# Substitutions in an antibody Fv against a UPF0345 protein

The target is a conserved UPF0345 family protein from Gammaproteobacteria.

Target sequence: MKSIGFSSSSTGRASVGVMVEGEYTFSTAEPEEMTVISGALNVLLPDATDWQVYEAGSVFNVPGHSEFHLQVAEPTSYLCRYL

Starting Fv, numbered sequentially along each chain: VH: EVQLVQSGAEVKKPGASVKVSCKASGYTFTKQSMHWVRQAPGQGLEWIGGIWARSDFTIYRRKFQGRVTMTADTSTSTVYMELSSLRSEDTAVYYCARHGGSPLDYWGQGTLVTVSS VL: DVQVTQSPSSLSASVGDRVTITCRSSQSDFGGRLGDFLSWYLHKPGKAPQLLIYEASKRASGVPDRFSGSGSGTDFTLTISSLQPEDFATYYCMQSLEHPITFGQGTKVEIK

All structures and outcomes here are computed predictions, and none has been tested experimentally.

## Candidate 1

VH F57Y/VL G32P is predicted to improve binding and becomes the reference, the design on which further substitutions are made. In CDR-H2, VH Tyr57 keeps the ring's contacts with target Leu44, Trp51 and His69, while its hydroxyl adds a hydrogen bond to Glu23. In CDR-L1, VL Pro32 meets target Tyr82, where glycine had no stable contact, and VL Arg33 moves from that tyrosine to target Arg13. Either substitution could account for the gain.

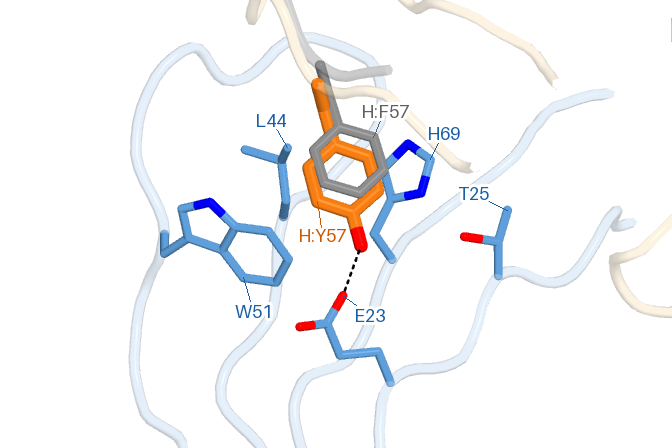
VH F57Y, with the old side chain gray and the new one orange, beside target Glu23, Leu44, Trp51 and His69 in blue. Throughout, dashed lines are the polar contacts of just the one model drawn; only those that persist from model to model count as bonds in the text.

## Candidate 2

VL G31L/P32G is expected to be a weaker binder than the reference. VL Leu31 reaches target Ile4 and Gly5 but gives up glycine's backbone hydrogen bond to target Ser3. Removing the proline also removes its contact with target Tyr82. The new packing apparently fails to offset these losses.

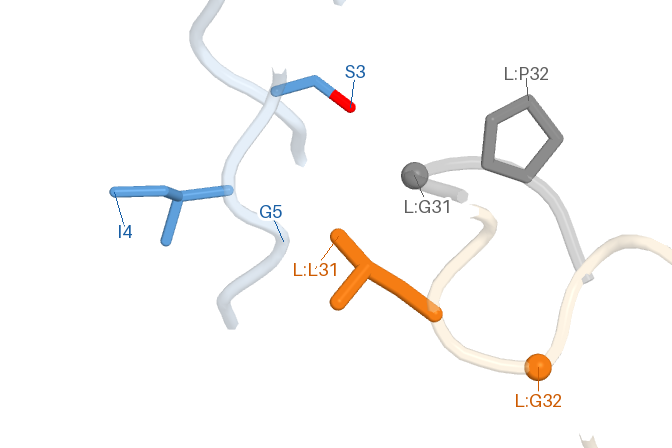
VL G31L/P32G near target Ser3, Ile4 and Gly5, with the old binder overlaid on the new pose.

## Candidate 3

VH Y57K/G101T with VL P32T is predicted to weaken binding. VH Lys57 keeps the tyrosine's packing partners and forms a salt bridge with target Glu23, while VH Thr101 rests against target His65. VL Thr32 loses proline's contact with target Tyr82. Losing the aromatic ring or the proline may outweigh the added charge pair.

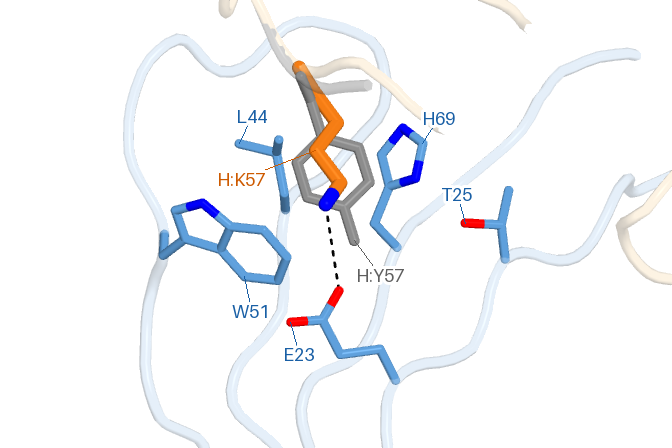
VH Y57K beside target Glu23, Leu44, Trp51 and His69.

## Candidate 4

VH S55K/VL G31S is predicted to impair binding severely. VH Ser55 touched only target Leu44; the longer lysine also reaches Pro46 and hydrogen-bonds to His69 and the Glu67 backbone. However, the pose shifts, and VL Ser31 loses the backbone bond to target Ser3. Extra contacts may count for little if the Fv must move to accommodate them.

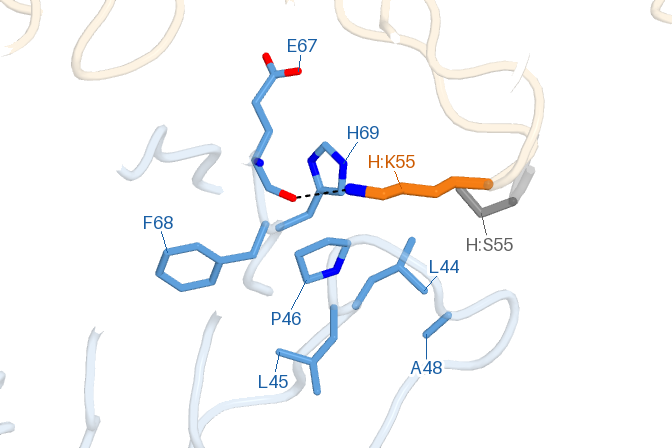
VH S55K among target Leu44, Pro46, Glu67 and His69.

## Candidate 5

VL S96H leaves predicted binding about the same, so the reference stays. Both residues at this CDR-L3 position bond to target Ser27 through the backbone, which probably explains why the swap matters so little.

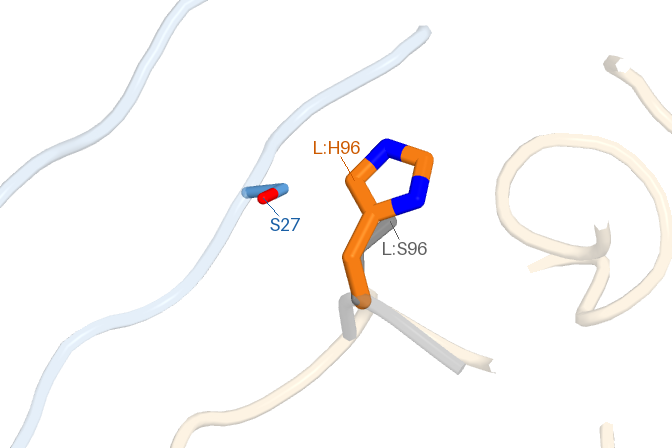
VL S96H next to target Ser27.

## Candidate 6

VH R54L/VL H99Y is expected to bind much like the reference and is not kept. VH Leu54 retains contact with target Asp47 and adds Thr49. VL Tyr99 preserves histidine's hydrogen bonds to the target's Thr25 backbone and Glu67, and also packs against that glutamate. Both replacements largely reproduce the existing contacts.

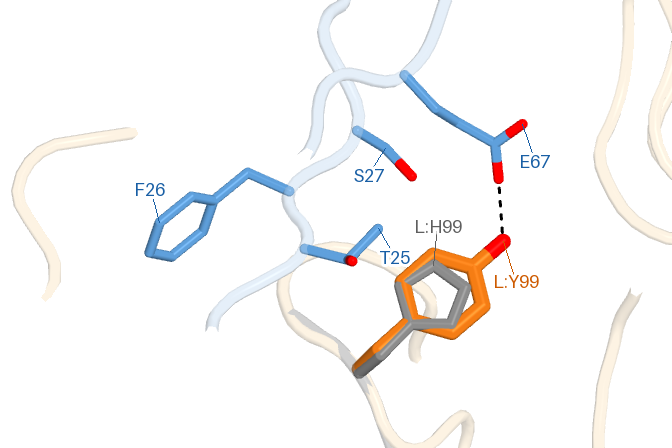
VL H99Y beside target Thr25 and Glu67.

## Candidate 7

VH S33D/R54S with VL E98R is expected to be a far weaker binder. Its pose is too uncertain to show new contacts. In the reference, VH Ser33 hydrogen-bonds to target Glu67, VH Arg54 touches target Asp47, and VL Glu98 lies against target Phe26. Repulsion between VH Asp33 and target Glu67 is one plausible cause.

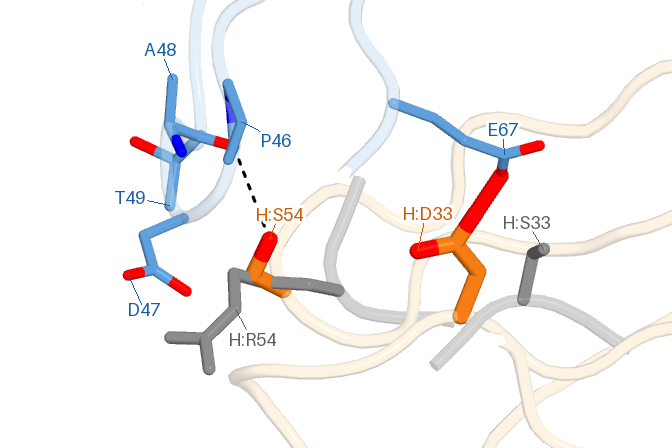
VH S33D/R54S with target Asp47, Thr49 and Glu67.

## Candidate 8

VL R33K/D36F is predicted to weaken binding greatly. VL Arg33 formed a salt bridge with target Glu30, despite lying near Arg13; lysine instead pairs with target Glu32 and touches Tyr82. VL Asp36 sat against target Ala29, which phenylalanine only grazes. Two like-charge approaches also disappear, so the contacts do not readily explain so large a loss.

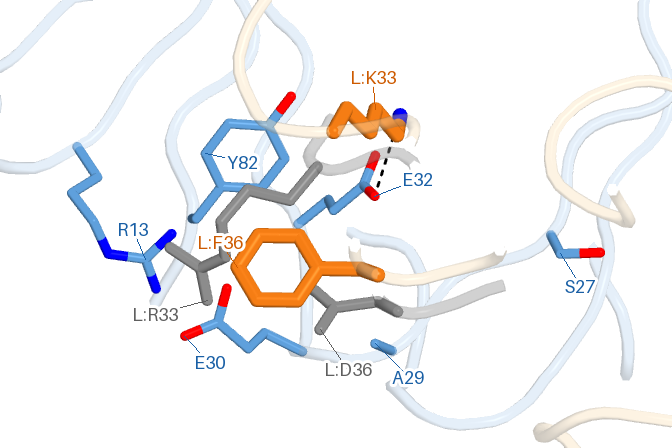
VL R33K/D36F near target Arg13, Ala29, Glu30, Glu32 and Tyr82.

## Candidate 9

Together, VL F37Y/S96F are predicted to impair binding. VL Tyr37 still covers target Ser27, Thr28 and Ala29, adding hydrogen bonds to that stretch's backbone and to Glu32. VL Phe96 keeps its backbone bond to target Ser27 and now packs there too. These gains leave the result unexplained, though crowding or the cost of burying a hydroxyl could contribute.

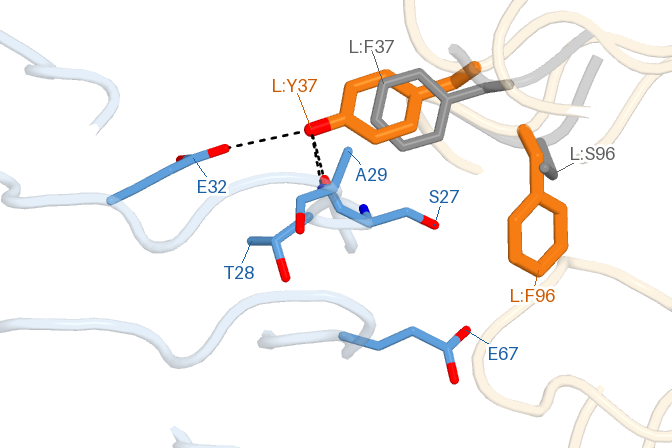
VL F37Y/S96F beside target Ser27, Thr28, Ala29 and Glu32.

## Candidate 10

With VL D29K/R33I/L97Y, the Fv is expected to be a weaker binder. VL Lys29 gains a hydrogen bond to the target's Met1 backbone, and VL Tyr97 adds packing against target Phe26 while keeping the backbone bond to Ser27. VL Ile33 touches target Tyr82 but cannot replace arginine's salt bridge with Glu30, which may be the costly change.

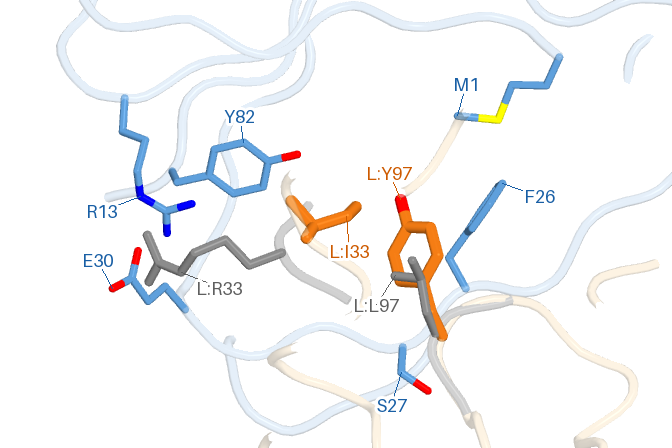
VL R33I/L97Y with target Phe26, Ser27, Glu30 and Tyr82.

## Candidate 11

VH S55D with VL F30S/S96G is predicted to weaken binding sharply. VH Asp55 only brushes target Leu44, where serine packed, and VH Tyr57 loses that leucine too. A carboxylate may be poorly suited to this nonpolar spot. The VL substitutions change few contacts, with Gly96 still bonded to target Ser27, but their smaller side chains could loosen the loops.

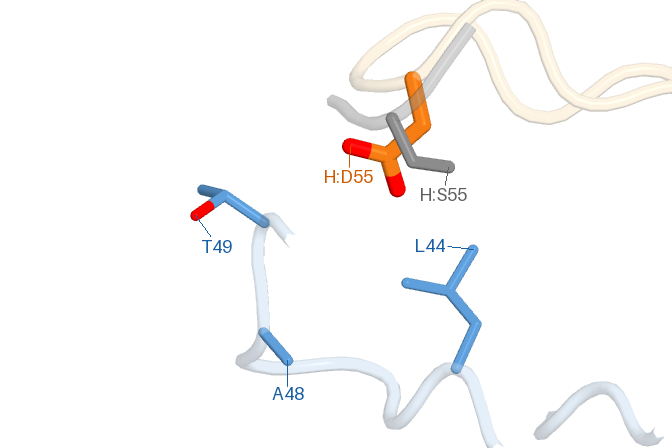
VH S55D near target Leu44, Ala48 and Thr49.

## Candidate 12

VH S102T with VL E98I/H99F is predicted to strengthen binding and becomes the reference. VL Ile98 replaces a charged side chain against target Phe26, plausibly a better match for the ring. VL Phe99 keeps the backbone bond to target Thr25 and packs against Glu67 instead of hydrogen-bonding to it. VH Ser33 also loses its bond to that glutamate, and VH Thr102, like serine, makes no lasting contact. Nonpolar packing may explain the gain, although no substitution is isolated.

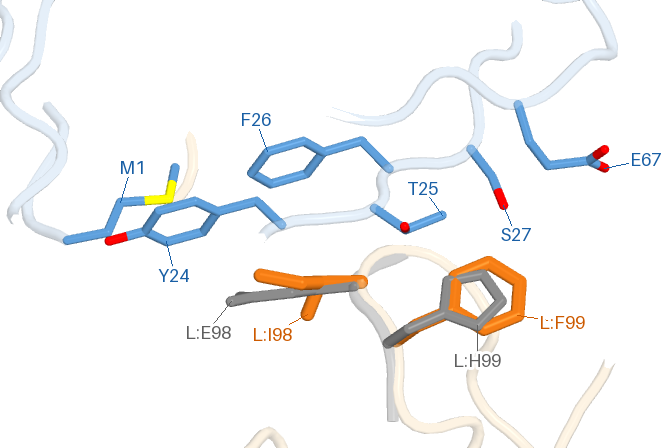
VL E98I/H99F beside target Thr25, Phe26 and Glu67.

## Candidate 13

VH G100N is expected to be a stronger binder and is carried forward as the reference. In CDR-H3, glycine skimmed target Glu67, and asparagine only skims His65. Elsewhere, VH Ser33 regains its hydrogen bond to target Glu67, VH His99 packs against it again, and VH Thr102 reaches target Ala29. The benefit therefore looks indirect, perhaps through a better-ordered loop.

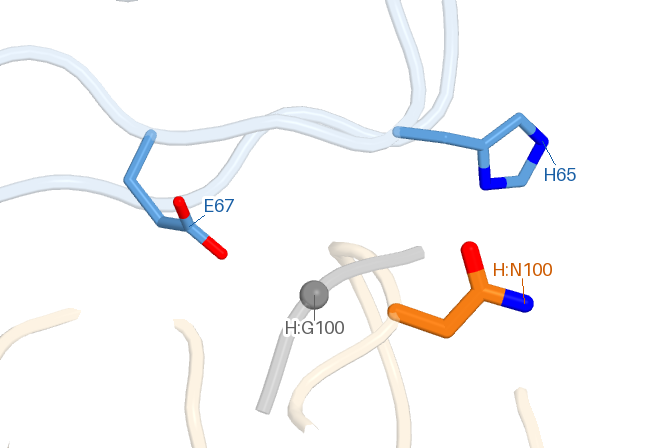
VH G100N near target His65 and Glu67.

## Candidate 14

VL L97D/I98E/F99Y is predicted to impair binding greatly, and no reliable pose emerges. In the reference, these residues pair with the target backbone at Thr25 and Ser27 and cover Phe26. VL Glu98 and Tyr99 were tolerated together in candidate 6, so suspicion falls on VL Asp97 or the adjacent negative charges, although the background differs.

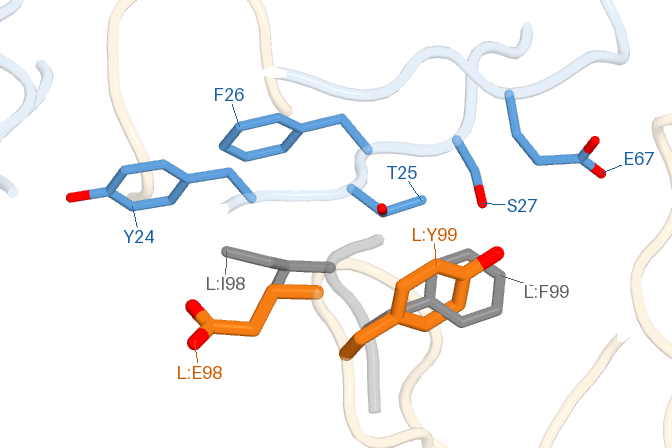
VL I98E/F99Y overlaid on the earlier design's pose, beside target Thr25, Phe26, Ser27 and Glu67.

## Candidate 15

VH W52K/G101V is expected to be a much weaker binder. VH Trp52 spanned target Thr25, Glu67 and His69 and hydrogen-bonded to Glu67; lysine offers only a bond to that residue's backbone. VH Val101 gains target His65, but VH Ser33, Ser55 and His99 each lose a contact. Removal of the broad indole ring is the likelier cause.

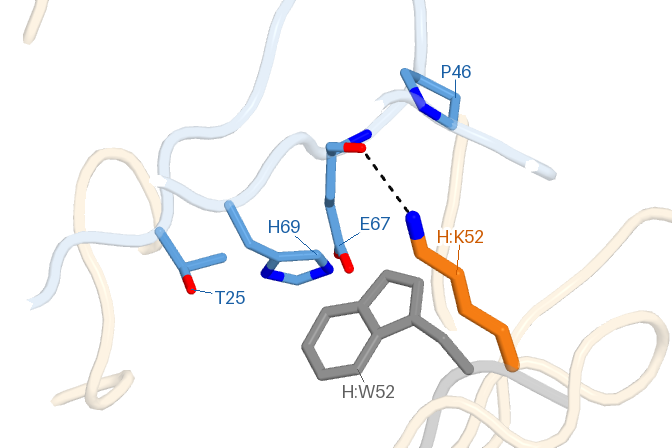
VH W52K among target Thr25, Pro46, Glu67 and His69.

## What the predictions favor

Candidate 13 is the best design and is expected to bind far more strongly than the starting Fv. It carries VH F57Y/G100N/S102T and VL G32P/E98I/H99F.

Final sequence: VH: EVQLVQSGAEVKKPGASVKVSCKASGYTFTKQSMHWVRQAPGQGLEWIGGIWARSDYTIYRRKFQGRVTMTADTSTSTVYMELSSLRSEDTAVYYCARHNGTPLDYWGQGTLVTVSS VL: DVQVTQSPSSLSASVGDRVTITCRSSQSDFGPRLGDFLSWYLHKPGKAPQLLIYEASKRASGVPDRFSGSGSGTDFTLTISSLQPEDFATYYCMQSLIFPITFGQGTKVEIK

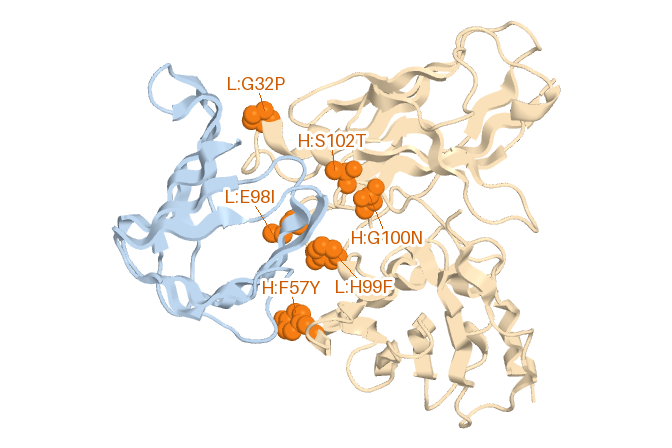
The final complex, with the target pale blue, the binder pale orange and the side chains that differ from the start as orange spheres.

The predictions favor backbone pairing of VL Leu97 and Phe99 with the target strand from Thr25 to Ser27, supported by nonpolar side chains at VL 37, 98 and 99. Around target Glu67, they favor the hydrogen-bonding VH Ser33, Trp52 and His99, with VH Asn100 nearby. An aromatic VH 57 suits target Leu44, Trp51 and His69, although its bond to Glu23 does not persist in the final model. CDR-L1 fares best with VL Gly31, Pro32, Arg33 and Asp36.

The changes to avoid are inferred from combined substitutions: charge at VH 55, acidic residues at VH 33 or VL 97, and lysine in place of the rings at VH 52 or 57.